# Shaping a helical minibinder against a Roseburia DUF4313 protein

The starting design is a 94-residue minibinder that lays its first and third helices against a DUF4313 domain-containing protein from Roseburia. The target sequence used here may represent just one domain of that protein.

Target: MNEEIKVIKDDRGVEYKCLTYTSHFTGETDVAFDIQQYMNNGNMYIGLGCNEEGYLEPFADLTVNLGDTTPNYCAYVDTNNLPDAETFIADNELGTFTGFVKRSGYCEYPLYMFNPDKLRELCPDGLAMYEKNKGIVSENKQKNETR

Starting design: MNDRERRFRNREDRLRFLEFQRNFIAEIAEELERYPDFFKDDAPELIEQLERLEEGLERISDDFEEADEEEDERLLEIFYQLQEILEILKSANQ

Predicted starting complex, target first:
């Protein structure tokens, strides 16, 4: 179970929080979260970076953009490039499978609803910018929790 | 029985998708409220469509063993129509 968040500083003194991604092929890698949105439709983007040689390098994209608009905090997960992605998400309580799988070409992509509280812990600035750009308000009176 | 032809692997995934769609309807309704000036007098068609989709979703059986392929296709069609409505709302506010 990869549930422990680590805090790592890069050479600029920037702190970032990491979880361990366990691959059956490449072993364990500590990954930091880069949360943004795709420019064409505003869908959530989640990238994973690793700290190599004193700064953050791309490790993989956790999400993929398939062209359709997804609900807030939802994203298709790239299980084709990251075969262990669903285990990683489940082990770290990052989100839940929605039950929907989209087929594109010869690949299948599960749609996940990500946990905003967990994402905020891992990448607070990125999630805040995502929420601002989507017009999501975190206070109860404007989110209408009873829906 | 043709399990490999089923859209959903098991009861839990299908129930997740039903509940997820109820929440998606709520998100679209909130988005519609966010753009009141654009859709003030012209939103009734979208509201009526949302109501029809919600009613359609309520008719979908939550019994995985008794659901057939046609009912699962209706469940998927509701999702696609909800996505289209959300895209329309977001494009209209550009």
């Amino acid at each position: 179970m990869n549930e422990e968040i680590k805090v790592i500083k890069d050479d600029r003194g920037v702190e970032y929080k990491c979880l361990t991604y366990t691959s059956h092929f490449t072993g364990e890698t500590d990954v930091a979260f880069d949360i943004q949105q795709y420019m064409n439709n505003g869908n959530m983007y989640i990238g994973l970076g690793c700290n190599e040689e004193g700064y953050l390098e791309p490790f993989a994209d956790l999400t993929v953009n398939l062209g359709d608009t997804t609900p807030n905090y939802c994203a298709y997960v790239d299980t084709n490039n990251l075969p262990d992605a669903e285990t990683f998400i489940a082990d770290n309580e990052l989100g839940t499978f929605t039950g929907f799988v989209k087929r594109s070409g010869y690949c299948e992509y599960p749609l996940y609803m990500f946990n905003p509280d967990k994402l905020r812990e891992l990448c607070p600035d990125g999630l805040a910018m995502y929420e601002k750009n989507k017009g999501i308000v975190s206070e109860n009176k404007q989110k209408n929790e009873t829906r | 029985m043709n399990d490999r032809e089923r859209r959903f692997r098991n009861r839990e995934d299908r129930l997740r998708f039903l509940e997820f769609q109820r929440n998606f309807i709520a998100e679209i309704a909130e988005e519609l409220e966010r753009y009141p000036d654009f859709f003030k007098d012209d939103a009734p068609e979208l509201i009526e469509q949302l109501e029809r989709l919600e009613e359609g979703l309520e008719r979908i059986s939550d019994d995985f063993e008794e659901a057939d392929e046609e009912e699962d296709e209706r469940l998927l069609e509701i999702f696609y129509q909800l996505q289209e409505i959300l895209e329309i709302l977001k494009s209209a506010n550009q």

On binder helix 1, D13 rests on target F97, while F17 covers target G99 and F100 and forms a backbone-to-backbone hydrogen bond with target T98. Binder F20 sits among target P71, C74, T98 and L111, with binder F24 and E27 also reaching P71. On helix 3, L76, F79 and Y80 gather around target F100, and Q83, L86 and E87 meet the target loop at T69.

All structures and effects here are computed predictions, and none has been checked by experiment. Each step mutates the parent sequence, meaning the best design so far, and mutations always refer to the binder.

## Helix 3 and the binder's N-terminal loop

Step 1 is N2A/L86F. N2 has no stable contact with the target, while L86 leans on target T69. Predicted affinity increases, and this variant becomes the parent sequence.

F86 keeps the T69 contact and extends to target P71 and N72, while A2 stays unengaged. Binder E27 loses its contact with P71 and its hydrogen bond to the N72 backbone, and binder R34 loses its bond to the backbone of target G135. Wider coverage of the loop by the aromatic ring may outweigh these losses, although the two mutations are not tested separately.

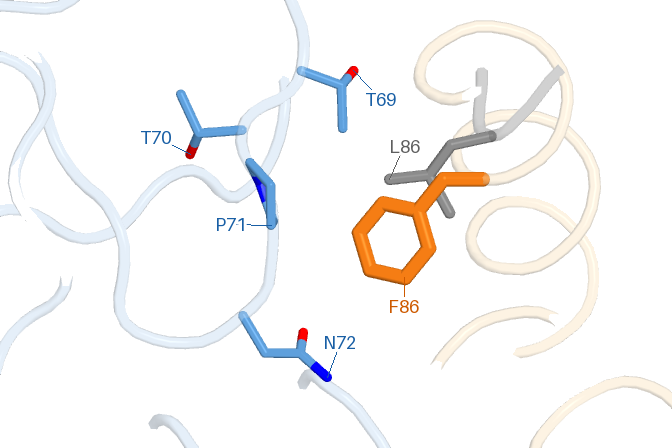
L86F beside target T69, T70, P71 and N72, with the old side chain in gray, the new one in orange and target residues in blue. Each close-up shows one of several predicted models, with close polar atoms joined by dashes; the text counts only contacts that most of the models share.

Step 2 makes R7A/R9Q/R34L. In the parent sequence, R7 hydrogen-bonds to the backbone of target V101, R9 grazes target F97, and R34 lies against target V137. Predicted affinity decreases sharply.

A7 and L34 hold no lasting contacts, and Q9 only brushes target A90. The binder shifts, bringing its F8 and D13 onto target T96 and breaking the backbone bond between F17 and target T98. One or more of the arginines may help keep helix 1 in register.

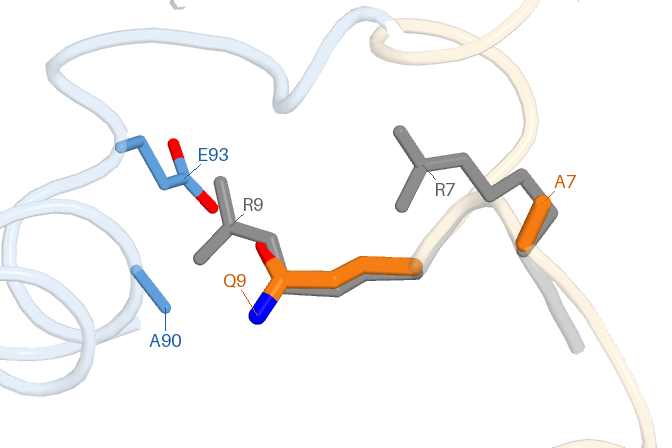
R7A and R9Q near target A90 and E93, with the old binder overlaid on the new pose.

## The central faces of helices 1 and 3

Step 3, F17I/F24A/Y80E, replaces three aromatic residues. F17 lies along target T98 to F100, F24 touches target P71, and Y80 now only skims target F100. The result is a large decrease in predicted affinity.

The variant cannot be placed reliably on the target, so its contacts are unknown. Losing so much nonpolar surface is a plausible cause, but no single mutation can take the blame.

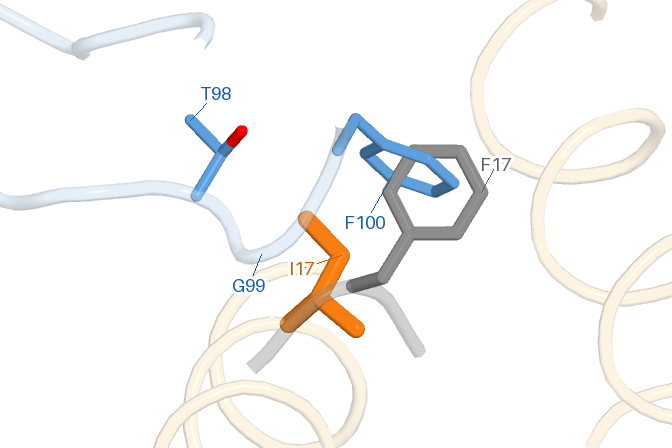
F17I next to target T98, G99 and F100.

In step 4, the mutations are R9L/R16L/Q83L. R9 lightly touches target F97, R16 skirts target T96 to G99, and Q83 hydrogen-bonds to target D68 and the T69 backbone. Predicted affinity decreases steeply.

The binder adopts a different pose, with L16 on target M113 and N115, L83 on target P71 and F100, and L9 without a steady partner. Exchanging three polar side chains for leucines may encourage a competing, poorer arrangement.

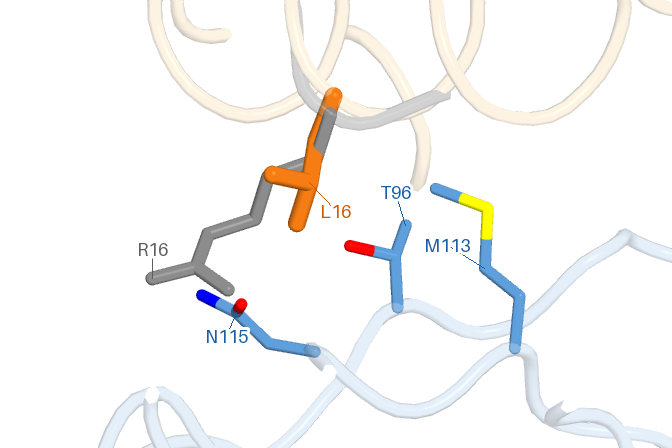
R16L with target T96, M113 and N115, the old binder superimposed on the new pose.

Step 5 tries F20Y/F24A/Y35R. F20 occupies the patch formed by target P71, C74, T98 and L111, F24 adjoins it at P71, and Y35 just reaches target G135. Predicted affinity decreases by a wide margin.

No dependable bound arrangement emerges. A tyrosine hydroxyl may be hard to accommodate in that largely nonpolar patch, and alanine removes a ring of the kind that packs well against proline.

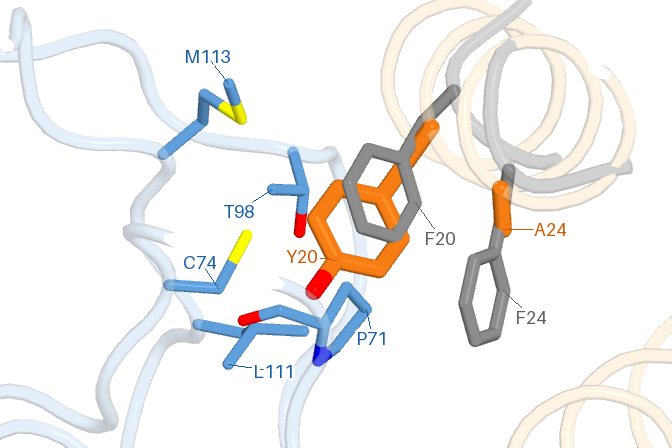
F20Y and F24A, overlaid on the earlier design's pose, among target P71, C74, T98, L111 and M113.

Step 6 changes helix 3 with F79Y/Q83V/K90E. F79 rests on target F100, Q83 bonds to target D68 and T69, and K90 hydrogen-bonds to the backbone of target K134. Here predicted affinity increases, and all three mutations join the parent sequence.

Y79 now meets target P71, V83 sits against target T69, and E90 forms a salt bridge with target K134. Placing a negative charge beside that lysine probably helps, and valine may suit the methyl group of the threonine. Their separate contributions are unknown, but the Q83 hydrogen bonds are dispensable in this combination.

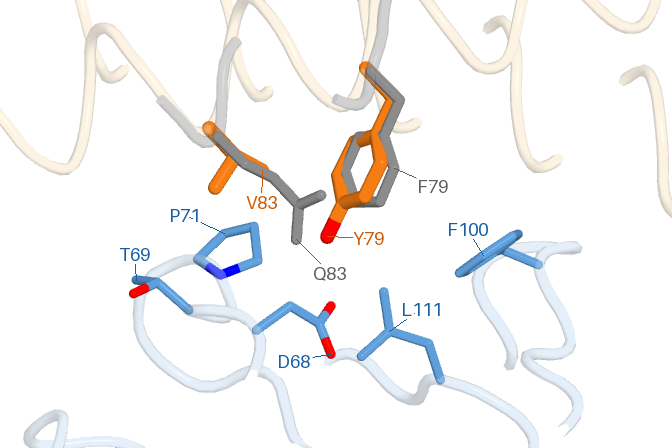
F79Y and Q83V with target D68, T69, P71, F100 and L111.

Step 7 pairs R34Q/E87R. By now R34 has no persistent target contact, whereas E87 both touches target T69 and hydrogen-bonds to it. A decrease in predicted affinity follows.

R87 still lies against T69 but lacks the hydrogen bond, and Q34 remains free. The lost bond is the likeliest explanation, since glutamate can accept a hydrogen bond from a threonine hydroxyl and the arginine side chain cannot.

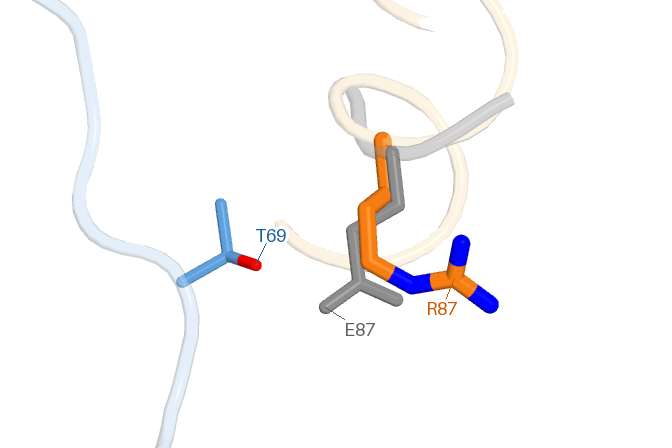
E87R beside target T69.

## Helix 1 along the target's T98 region

Step 8 is R9L/F20Y. R9 makes glancing contact with target F97, and F20 nestles against target P71, C74 and T98. Predicted affinity decreases greatly.

The binder's position becomes uncertain. Both variants containing F20Y fare badly, consistent with an unwelcome hydroxyl at this site. However, R9L also appears in step 4, so it could share responsibility.

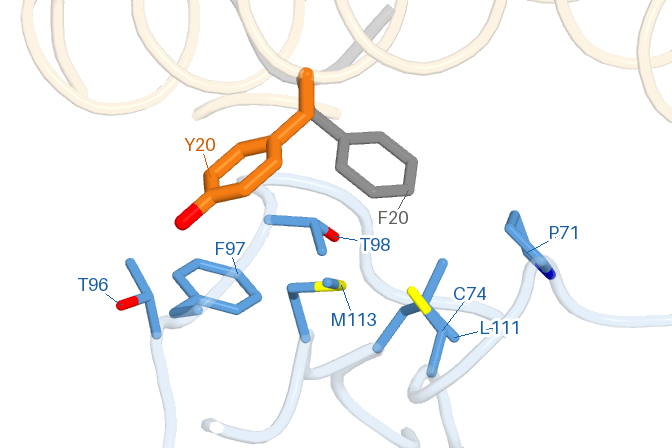
F20Y on the earlier design's pose, with target P71, C74, T96, F97, T98, L111 and M113.

Step 9 introduces R6T/F17A/D72N. Neither R6 nor D72 engages the target steadily, while F17 covers target G99 and F100 and bonds to the T98 backbone. With these changes, predicted affinity decreases.

A17 retains the backbone bond and the F100 contact but loses G99. The binder's N-terminal loop gains contacts: T6 and F8 touch target F100, R9 meets target F97, and R7 pairs its backbone with target V101. These may only partly make up for the missing ring, and an effect of D72N cannot be excluded.

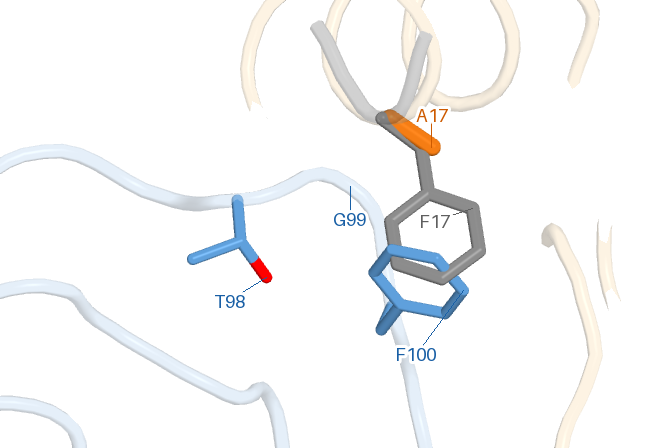
F17A alongside target T98, G99 and F100.

Step 10, F20M/F24V, swaps two rings for other nonpolar side chains. Both phenylalanines contact target P71, and F20 also reaches target C74 and T98. Predicted affinity shows a large decrease.

M20 keeps only T98, and V24 has no stable partner. The pose shifts, and binder F86 comes away from target T69. Hydrophobicity alone seems insufficient here, which suggests that the size and flat shape of one or both rings matter.

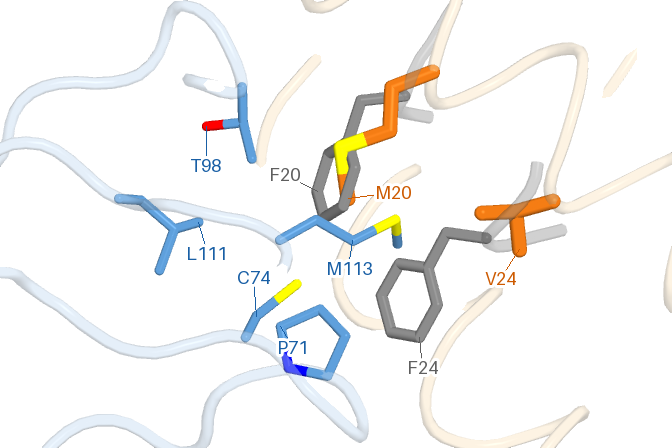
F20M and F24V facing target P71, C74, T98, L111 and M113.

Step 11 combines R6T/F8I/F17A. R6 has no steady partner, F8 grazes target G99, and F17 spans target T98 to F100. Predicted affinity is essentially unchanged, and the parent sequence stays.

T6, I8 and A17 all contact target F100, and A17 preserves the T98 bond. Binder E5 and R7 gain backbone bonds to target R103 and V101, respectively, while binder V83 leaves target T69. The loop may be compensating for the lost ring. This variant differs from step 9 at both positions 8 and 72, so F8I cannot be credited alone.

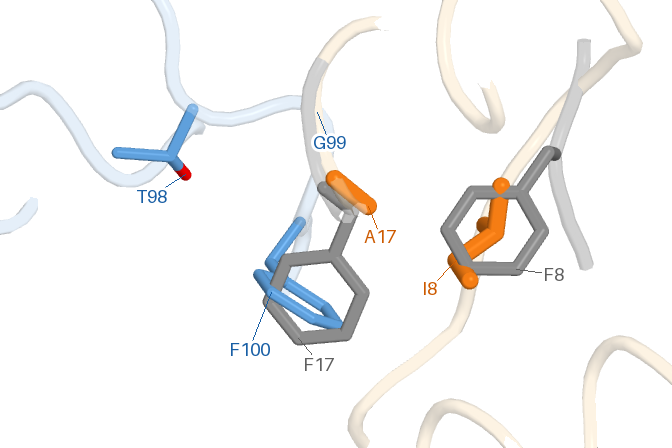
F17A and F8I near target T98, G99 and F100.

Step 12 makes F17N/Y35N, replacing the ring over target G99 and F100 along with a tyrosine that now lacks lasting contacts. Predicted affinity decreases.

N17 keeps the backbone bond to target T98 and adds a side-chain bond to the same backbone, but no longer covers G99 or F100. Binder F20 also loses target P71. Binder R6 reaches F100 and forms a salt bridge with target D68, though it approaches the like-charged target K102. The new polar contacts apparently do not repay the lost packing.

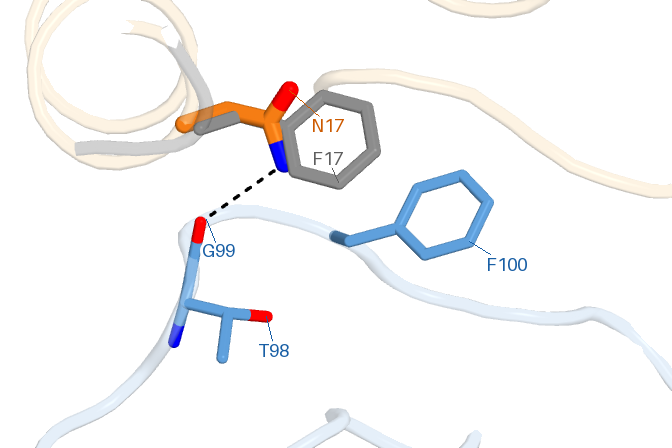
F17N with target T98, G99 and F100.

## The ends of the interface

Step 13 brings two conservative mutations, D3N/R11K. D3 brushes target R103, and R11 has no regular contact. Predicted affinity holds about level, so neither is carried forward.

Neither N3 nor K11 engages the target consistently, which fits a minor role for these side chains.

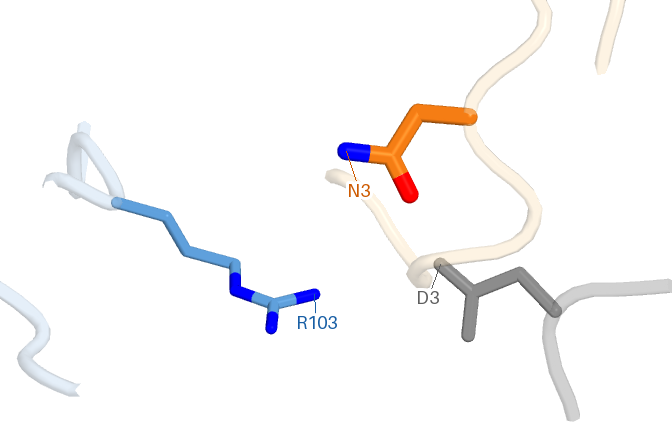
D3N near target R103, with the old binder overlaid on the new pose.

Step 14 is E5G/F8I/S91R. E5 and F8 lightly touch target R103 and G99, respectively, while S91 has no steady partner. Predicted affinity decreases markedly.

The variant has no trustworthy pose. The sparse original contacts do not explain so large an effect, particularly as F8I is tolerated in step 11.

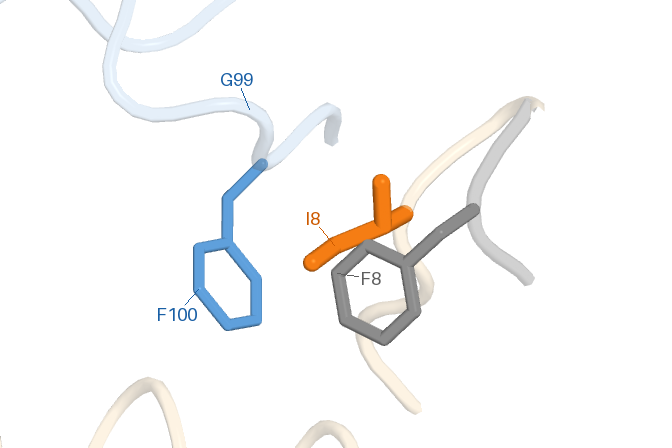
F8I beside target G99 and F100.

Step 15 tests A43V/N93R. A43, on helix 2, makes no stable target contact, and N93 skims target K134 and G135. There is no appreciable change in predicted affinity, and the parent sequence is retained.

V43 stays unengaged, while R93 lies against K134 and G135 and hydrogen-bonds to the backbones of target N133 and K134. Such edge contacts may gain little because they compete with water and restrain a flexible side chain.

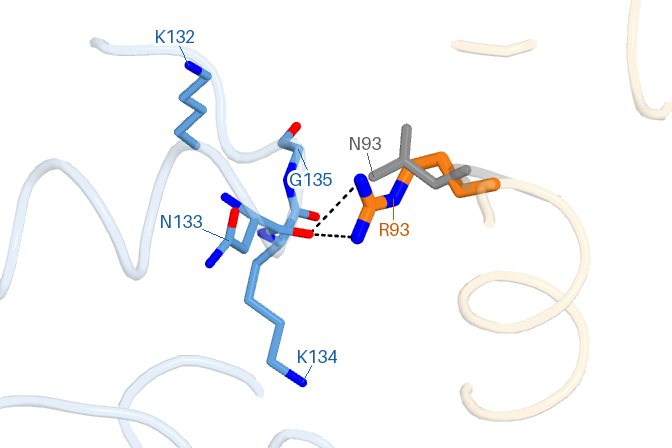
N93R with target K132, N133, K134 and G135.

Step 16 applies D13M/E31Q. D13 rests against target F97 and G99, while E31 has no lasting contact. Predicted affinity decreases strongly.

No reliable placement is found. The short aspartate may fit where a longer methionine cannot, though the loss of either negative charge could also matter.

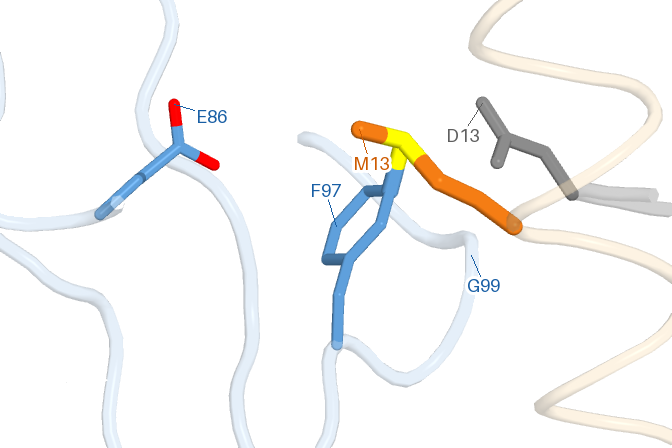
D13M near target E86, F97 and G99.

## What the target wants from a binder

The best design overall comes from step 6 and carries N2A/F79Y/Q83V/L86F/K90E. Its predicted affinity exceeds that of the starting design, and its interface is modelled with confidence.

Final design: MADRERRFRNREDRLRFLEFQRNFIAEIAEELERYPDFFKDDAPELIEQLERLEEGLERISDDFEEADEEEDERLLEIYYQLVEIFEILESANQ

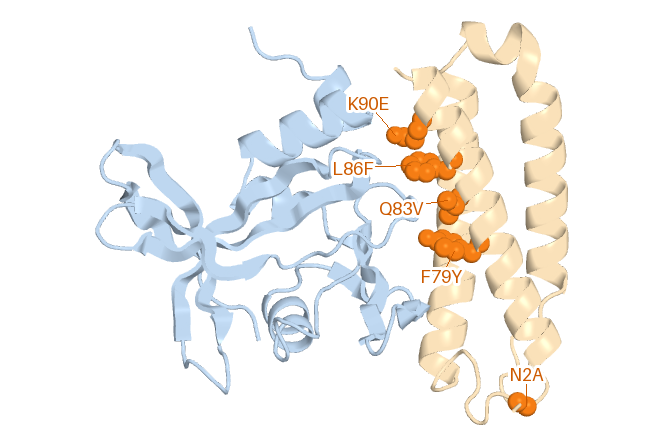
The whole final complex, with the target in pale blue, the binder in pale orange and side chains that differ from the start as orange spheres.

On helix 1, the predictions favor phenylalanines at positions 20 and 24 against the target's P71 patch, and a short aspartate at 13 beside target F97 and G99. Position 17 supplies a backbone bond to target T98 and a ring over G99 and F100. Alanine there breaks even only alongside changes in the binder's N-terminal loop.

On helix 3, the favored combination places aromatic Y79 and F86 on target P71, compact V83 and hydrogen-bonding E87 on target T69, and acidic E90 opposite target K134. Binder L76 and Y80 complete the face at target F100 and D68.

The predictions argue against shrinking the F20/F24 pair, adding polarity at 17 or 20, putting methionine at 13, reversing the charge at 87, or removing several arginines together. Because all of these mutations come in groups, each warning is an inference. Extra contacts at the rim bring no clear predicted gain, so the priority is to preserve the aromatic core and the backbone alignment beside it.